Engineer: The target is the ribonuclease VapC from Spirochaetales: MEYLCDTNVVGELMRREPDPRLLQWFRTMDRVFISVITVEETLFGLRRKGLVHKEAWFRRFLLGAAEVVPVDGETAAWAGERRGEHAAAGMTRTQADALIAACAWRRGLVVATRNVRDFEGYGLPVFNPFDQR
The starting nanobody, numbered sequentially along its chain, is: QVQLQESGGGLVQPGGSLRLSCAASGFTSSIYQYRWYRQAPGEEREFVAFIRVSNSKTNYADSVKGRFTISRDNGKNTLYLQMNSLKPEDTAVYFCVAASLRLEFSWGQGTQVTVSS

The two are predicted to dock like this:
């Protein structure tokens, strides 16, 4: 079973002392997937804060532990359709979350996130690696 | 701090064999996984093989399965890649990588393997 990690999961992995449940789960993976959107969000946040050492870590993480999922035309179309459907039903989704979900859809991946509600309603499997078990 | 040094690259005929070594030093007790990657001229780096320290689980890229074997020497902190039945498409710089329990990723400088007819 393969997972696409959302931006917040990647952010936690970068912490000086990440949540031990996340670390235990992550170490069982051969690799994880991340959306190209998460690459943009992560580098934006790190560069805005001048976190040079974390930026170097993230680039090594991308090479050693992760596969980046791009947004092609089909991925973008699916994201727009789902986000539009949710908005019509009164549920506002960020563009970033919709595109991240679409990357998981495109590759048949489980979404790994702390915020399960942000990814419910896309018809995708969702997993919380911060589970107390 | 983990430092990695590859060796054992060289020129070899198609069908030949080569054994790459990667010597690990520093805080090696913190490493949970080692990998080999390779990069051919003008191409992106390609996963080759990994070995998990705790249970010796291995996995290989499809392109090398049955020809390459990753292993470790428990007493020397040394990672190996035995490469058999080499083909010209195996020509690349080969890198070893170590992932620590704190998710620090260390890379060696690489060793050149050239397979020429």
């Amino acid at each position: 079973m393969e997972y696409l990690c959302d931006t917040n999961v990647v952010g936690e992995l970068m912490r000086r002392e990440p949540d031990p449940r996340l670390l235990q789960w992550f170490r069982t993976m051969d690799r994880v997937f991340i959306s190209v959107i998460t690459v943009e969000e992560t580098l934006f946040g790190l560069r805005r804060k001048g976190l040079v050492h974390k930026e170097a870590w993230f680039r090594r993480f991308l090479l050693g532990a992760a596969e980046v999922v791009p947004v092609d035309g089909e991925t973008a179309a699916w994201a727009g359709e789902r986000r539009g459907e949710h908005a019509a039903a009164g549920m506002t989704r960020t563009q970033a979350d919709a595109l991240i979900a679409a990357c998981a859809w495109r590759r048949g991946l489980v979404v790994a996130t702390r915020n399960v509600r942000d990814f419910e309603g896309y018809g995708l499997p969702v997993f919380n690696p911060f589970d107390q078990r | 701090q983990v430092q990695l040094q590859e060796s054992g690259g060289g020129l070899v005929q198609p069908g030949g064999s080569l054994r790459l070594s990667c010597a690990a030093s520093g805080f090696t007790s913190s490493i949970y996984q080692y990998r080999w990657y390779r990069q051919a001229p003008g191409e992106e780096r390609e996963f080759v093989a990994f070995i998990r320290v705790s249970n010796s689980k291995t996995n290989y890229a499809d392109s090398v399965k049955g020809r390459f074997t990753i292993s470790r020497d428990n007493g020397k902190n040394t990672l190996y890649l035995q490469m058999n039945s080499l083909k010209p498409e195996d020509t690349a710089v080969y890198f070893c990588v170590a992932a620590s329990l704190r998710l620090e990723f260390s890379w060696g400088q690489g060793t050149q393997v050239t397979v020429s007819s």

Analyst: All structures and binding changes here come from a model's prediction of each variant's interface, not from measurement.

Engineer: What verdict would you give Tyr32→His + Leu101→Phe in the binder?

Analyst: Unfavourable; predicted binding goes down. Both original residues lie against the target's Arg27, and Leu101 hydrogen-bonds to it through the backbone. The variant has no reliable pose, so neither substitution can be singled out.

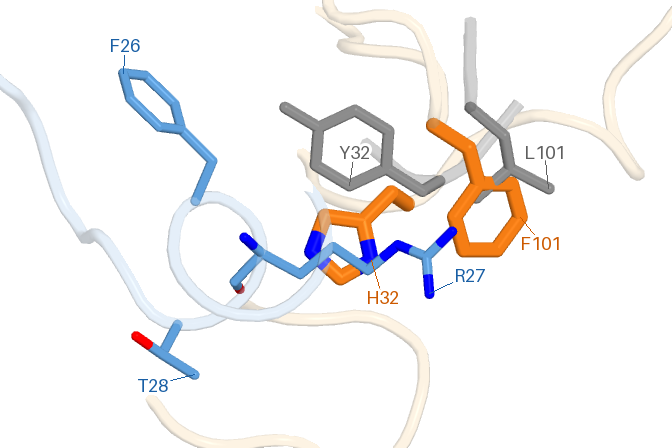
Tyr32→His + Leu101→Phe near Phe26, Arg27 and Thr28, with old side chains gray, new ones orange and target residues blue. Each close-up shows one of several predicted models, with close polar atoms joined by dashes; a bond that most other predictions lack is treated as absent in the text.

Engineer: Does Val97→Ile make the binder less effective?

Analyst: No, far more effective in the prediction. Val97 in CDR3 has no steady contact, whereas isoleucine reaches the target's Gly64. Its extra carbon probably fills space beside a helix residue that has no side chain. The binder's Arg52 also gains contact with Thr28. This becomes the parent sequence.

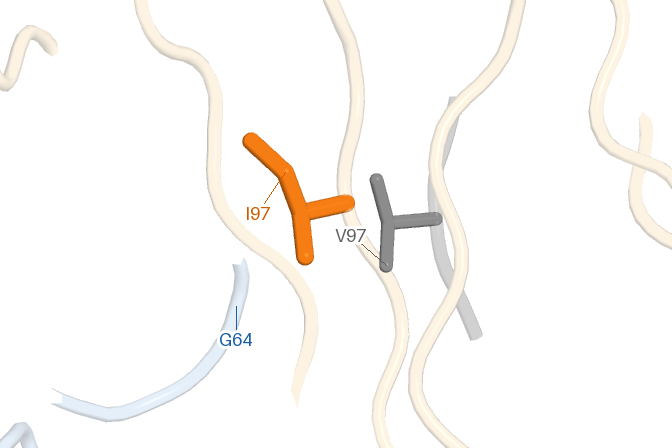
Val97→Ile beside the target's Gly64.

Engineer: Does Phe50→Leu + Leu103→Tyr lose or gain affinity?

Analyst: It loses a great deal of predicted affinity, with no dependable pose. Phe50 in CDR2 rests on the target's Asp30, while Leu103 nestles among its Leu13, Leu23, Phe26 and Trp57. That hydrophobic patch may not accept a larger, hydroxyl-bearing ring, though either substitution could be responsible.

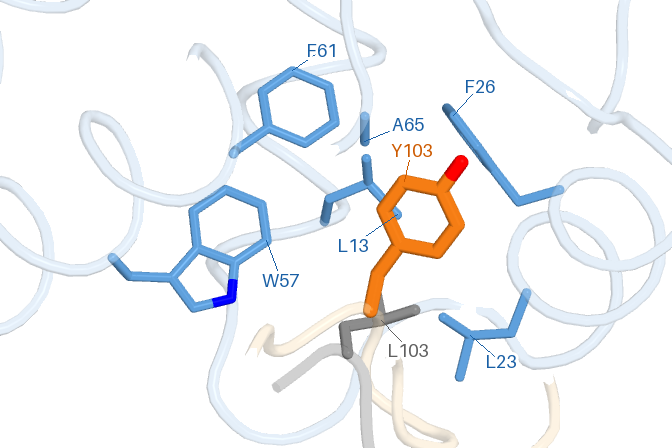
Leu103→Tyr with the target's Leu13, Leu23, Phe26, Trp57, Phe61 and Ala65.

Engineer: Any binding penalty from Arg52→Tyr + Phe105→Glu?

Analyst: Yes, a large predicted penalty, and the pose is uncertain. Arg52 hydrogen-bonds to the target's backbone from Arg27 to Met29 and forms a salt bridge with Asp30. Phe105 touches the target's Phe26, Trp57, Arg60, Phe61 and Ala65. The pair plausibly both disrupts a polar network and puts charge on a mostly hydrophobic surface.

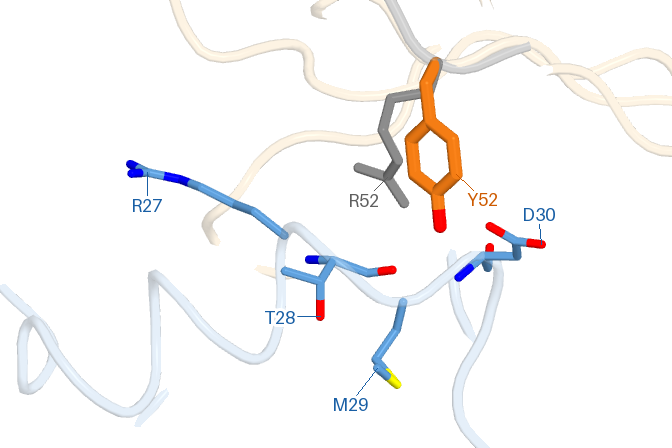
Arg52→Tyr, overlaid on the parent's pose, near the target's Arg27 to Asp30.

Engineer: Is it correct to say that Ser100→Thr outperforms the parent sequence?

Analyst: No; predicted binding is on par. Neither side chain at this CDR3 position touches the target consistently, so the parent keeps serine.

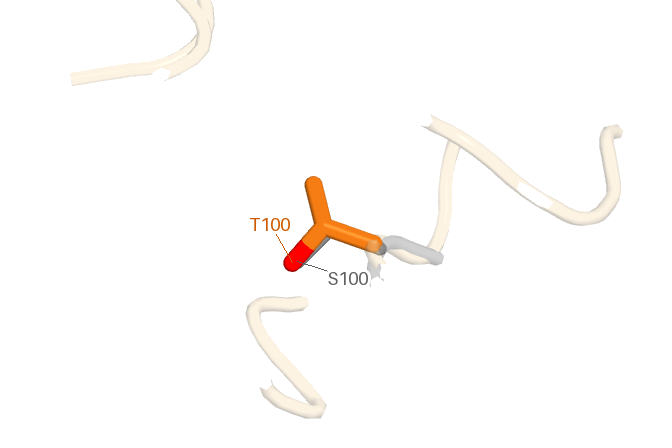
Ser100→Thr, with no target residue close enough to draw.

Engineer: What is the verdict on Arg52→Asn + Ile97→Val?

Analyst: Strongly unfavourable; modelled binding falls. Asparagine keeps none of arginine's contacts, and valine no longer reaches the target's Gly64. The binder's Arg45 also leaves Leu63, and its Phe105 leaves Trp57. Since this undoes the useful isoleucine, asparagine's share is unclear.

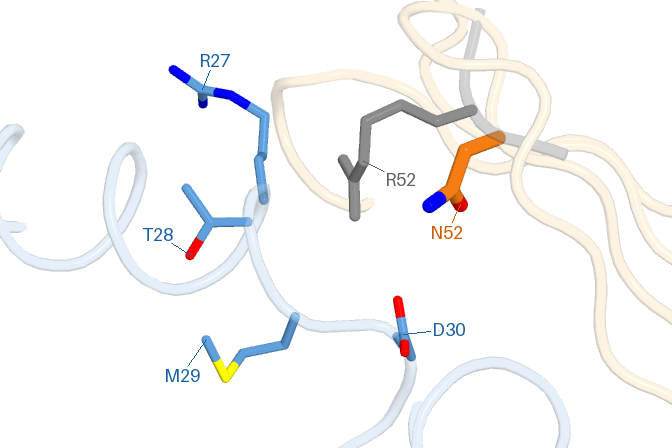
Arg52→Asn near the target's Arg27 to Asp30.

Engineer: Does Arg52→Gln alone make the binder less effective?

Analyst: Yes, much less effective by prediction. Glutamine keeps only the hydrogen bond to the target's Arg27 backbone. The binder's Asn59 gains a bond to Asp30 and its Arg35 touches Ala65, apparently without compensating. This parent seems to depend on arginine's reach and charge.

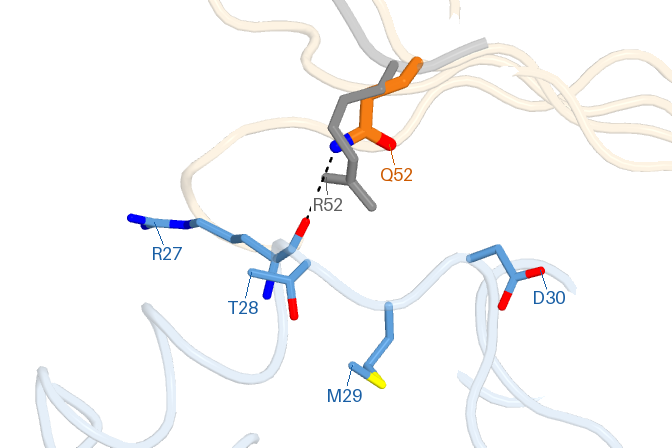
Arg52→Gln near the target's Arg27 to Asp30.

Engineer: Does Phe105→Trp lose or gain affinity?

Analyst: It loses predicted affinity. Tryptophan picks up the target's Gly64 but gives up Phe61, suggesting that the larger ring sits less well among the target's aromatics.

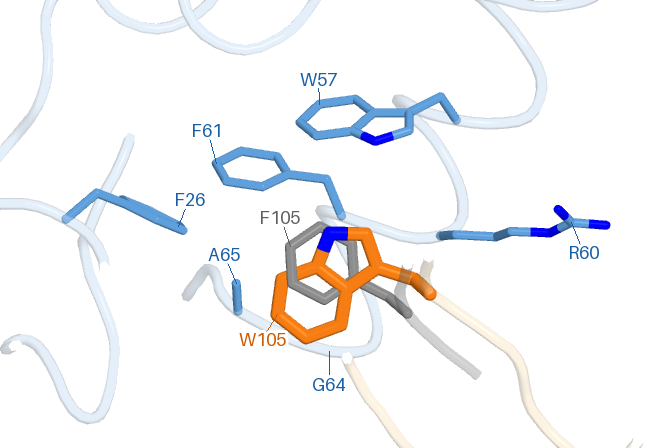
Phe105→Trp with the target's Phe26, Trp57, Arg60, Phe61, Gly64 and Ala65.

Engineer: Any penalty from Tyr32→Phe?

Analyst: Yes, the model predicts one. Tyrosine in CDR1 lies against the target's Arg27, while phenylalanine only grazes it. The hydroxyl may help seat the ring, although no hydrogen bond is evident.

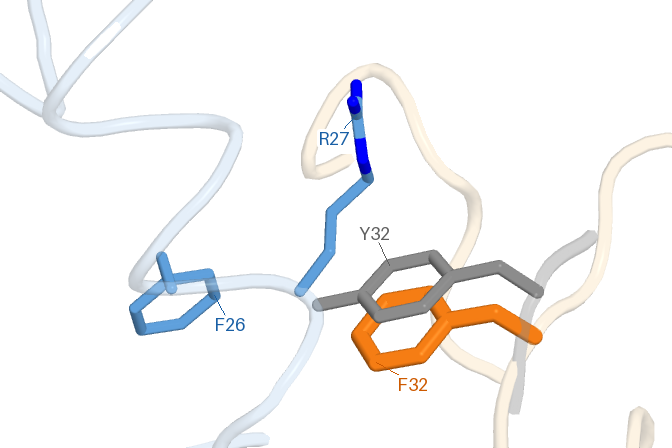
Tyr32→Phe beside the target's Phe26 and Arg27.

Engineer: Would you say Arg35→Lys + Ile97→Val outperforms the parent sequence?

Analyst: No; it is predicted to underperform. Lysine preserves arginine's hydrogen bonds to the target's backbone at Asp30 and Gly64, but valine scarcely reaches Gly64. The binder's Asn59 gains a bond to Asp30, while its Arg45 leaves Leu63. Losing isoleucine could explain the decline, though lysine isn't tested alone.

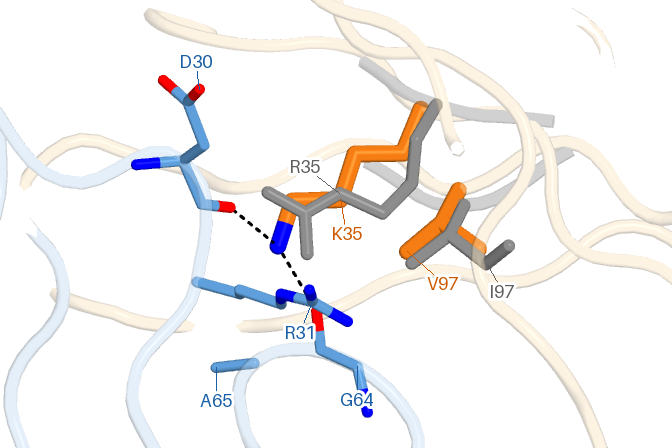
Arg35→Lys + Ile97→Val near the target's Asp30, Arg31, Gly64 and Ala65.

Engineer: What verdict would you give Phe105→Ile?

Analyst: Unfavourable; computed binding drops. Isoleucine still touches the target's Trp57, Arg60 and Phe61, and adds a backbone hydrogen bond with Arg60, but misses Phe26 and Ala65. Phenylalanine seems to span this patch better than either a smaller or a larger hydrophobic residue.

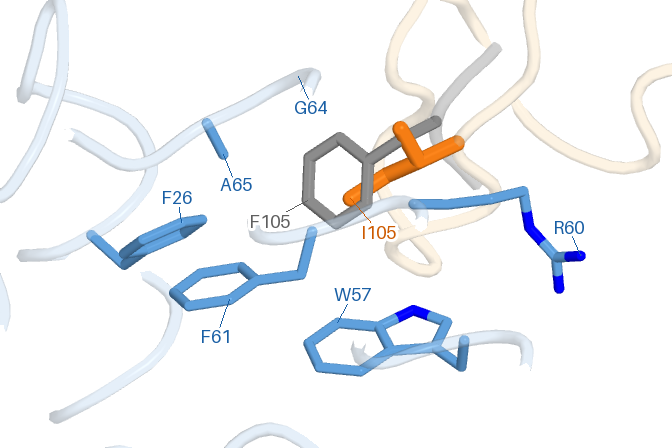
Phe105→Ile with the target's Phe26, Trp57, Arg60, Phe61, Gly64 and Ala65.

Engineer: Does Gln33→Ala + Leu101→Tyr make the binder less effective?

Analyst: No, more effective in the model. Alanine drops glutamine's faint contact with the target's Met29 and Asp30, while tyrosine keeps leucine's packing and backbone bond with Arg27. The binder's Arg35 trades its Gly64 backbone bond for one to Met29 and touches Ala65, and its Tyr37 meets Gly64. Its Arg52 and Lys57 both lose their salt bridges to Asp30. Better packing may outweigh that loss, but neither substitution is isolated. Both enter the parent sequence.

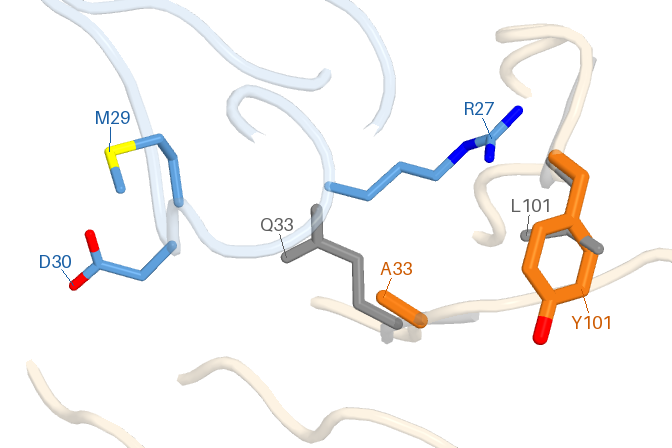
Gln33→Ala + Leu101→Tyr near the target's Arg27, Met29 and Asp30.

Engineer: Does Arg35→Lys + Arg52→Tyr lose or gain affinity?

Analyst: It loses heavily in predicted affinity, and the pose shifts. Lysine bonds to the target's backbone at Asp30 and Gly64 instead of Met29 and Asp30, while tyrosine bonds at Arg27 instead of Thr28. The binder's Tyr37, Phe50 and Phe105 lose contact with Gly64, Met29 and Trp57 respectively, so the cost may lie in disturbed packing.

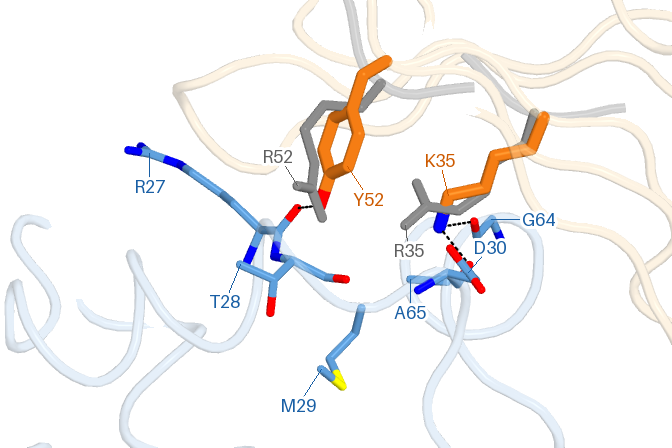
Arg35→Lys + Arg52→Tyr near the target's Arg27 to Asp30, Gly64 and Ala65.

Engineer: Any penalty from Arg52→Asn + Ser100→Thr?

Analyst: None; it's a predicted bonus, and both are carried forward. Asparagine gives up arginine's hold on the target's Thr28 and only brushes Arg27, while threonine makes no steady contact. The contacts don't explain the gain. Arginine may be easier to replace now that its salt bridge is already gone.

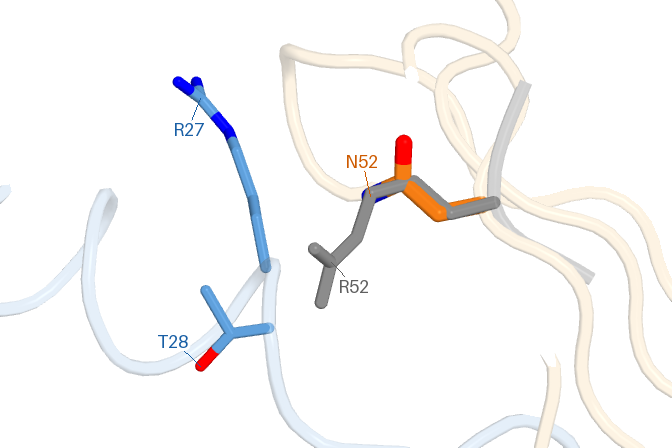
Arg52→Asn beside the target's Arg27 and Thr28.

Engineer: Is it correct that Thr100→Ala + Tyr101→Leu outperforms the parent sequence?

Analyst: No; modelled binding is weaker. Position 100 stays clear of the target, and leucine keeps the same kinds of contact with its Arg27. An aromatic ring may suit arginine's flat, charged end better, or threonine may steady CDR3; this pair cannot separate the two.

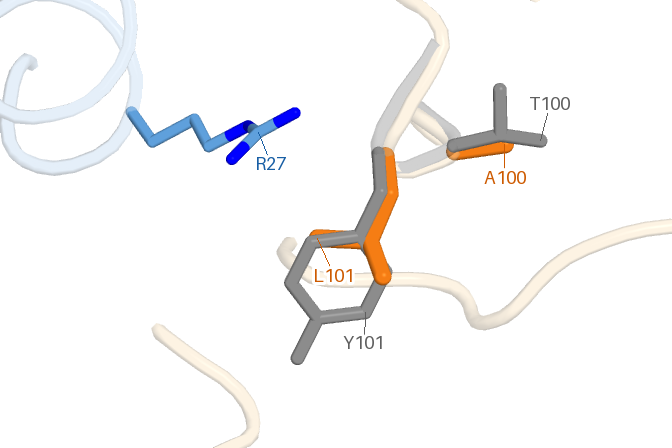
Thr100→Ala + Tyr101→Leu near the target's Arg27.

Engineer: And the verdict on Arg35→Asn?

Analyst: Unfavourable; expected binding goes down. Arginine in CDR1 bonds to the target's backbone at Met29 and Asp30 and rests on Ala65. Asparagine, probably too short, merely skims Asp30 and Gly64. The binder's Asn59 also loses its packing against Asp30.

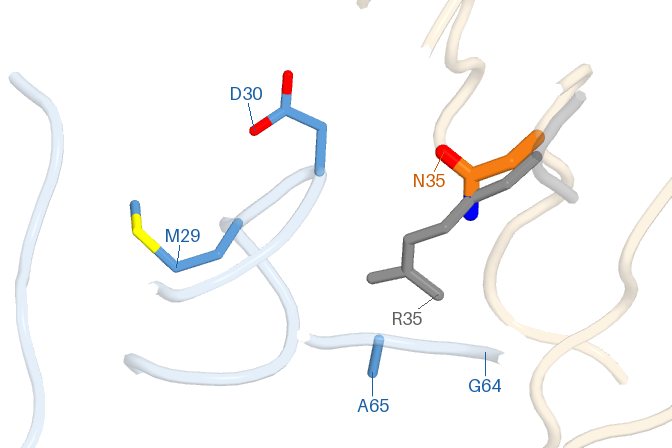
Arg35→Asn near the target's Met29, Asp30, Gly64 and Ala65.

Engineer: Does Tyr32→Phe + Asn52→Tyr make the binder less effective?

Analyst: Yes, far less effective in the prediction. Both new rings lie against the target's Arg27, so lost contacts don't explain it. Still, Phe32 is unfavourable alone in an earlier parent, and every variant carrying Tyr52 fares much worse, though always alongside another substitution.

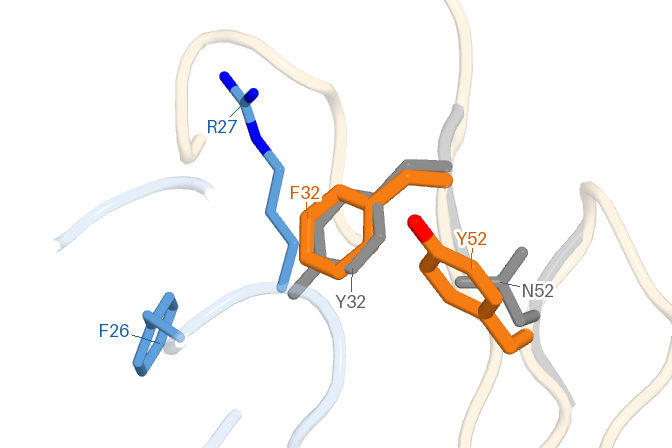
Tyr32→Phe + Asn52→Tyr beside the target's Phe26 and Arg27.

Engineer: Which design is best overall?

Analyst: The one carrying Gln33→Ala + Arg52→Asn + Val97→Ile + Ser100→Thr + Leu101→Tyr. It is predicted to bind far better than the start, with a confidently modelled interface. Its sequence is: QVQLQESGGGLVQPGGSLRLSCAASGFTSSIYAYRWYRQAPGEEREFVAFINVSNSKTNYADSVKGRFTISRDNGKNTLYLQMNSLKPEDTAVYFCIAATYRLEFSWGQGTQVTVSS

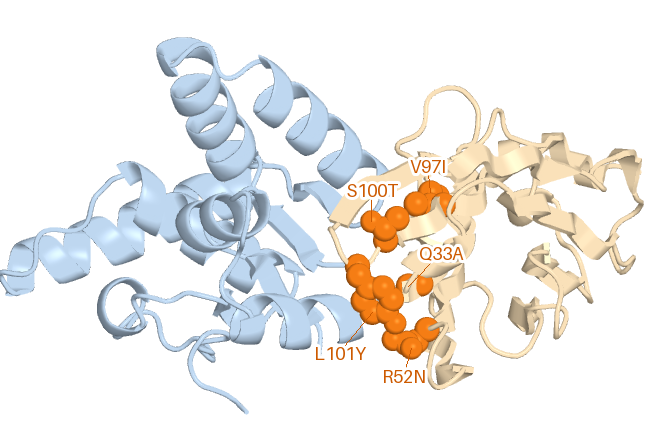
The final complex, with the target pale blue, the binder pale orange and side chains that differ from the start as orange spheres.

Engineer: What does this target want from a binder?

Analyst: The predictions favour hydrophobic CDR3 side chains fitted to its helices: Leu103 against the target's Leu13, Leu23, Phe26 and Trp57, Phe105 against its Phe26, Trp57 and Phe61, and Ile97 over its Gly64. Isoleucine there is the clearest single gain. The binder's framework residues Tyr37, Arg45 and Trp107 extend the contact across Arg60, Leu63 and Gly64.

Around the target's Arg27, they favour tyrosine at binder position 32 and, less certainly, 101. Its Met29–Asp30 loop suits a long hydrogen-bond donor, the binder's Arg35, with Phe47, Phe50 and Asn59 alongside. Salt bridges to Asp30 appear dispensable, and position 52 depends on context, favouring arginine early and accepting asparagine later.

The predictions argue against resizing Phe105, shortening Ile97 or Arg35, and removing Tyr32's hydroxyl. On the weaker evidence of paired substitutions, they also discourage glutamate at 105 and tyrosine at 52 or 103.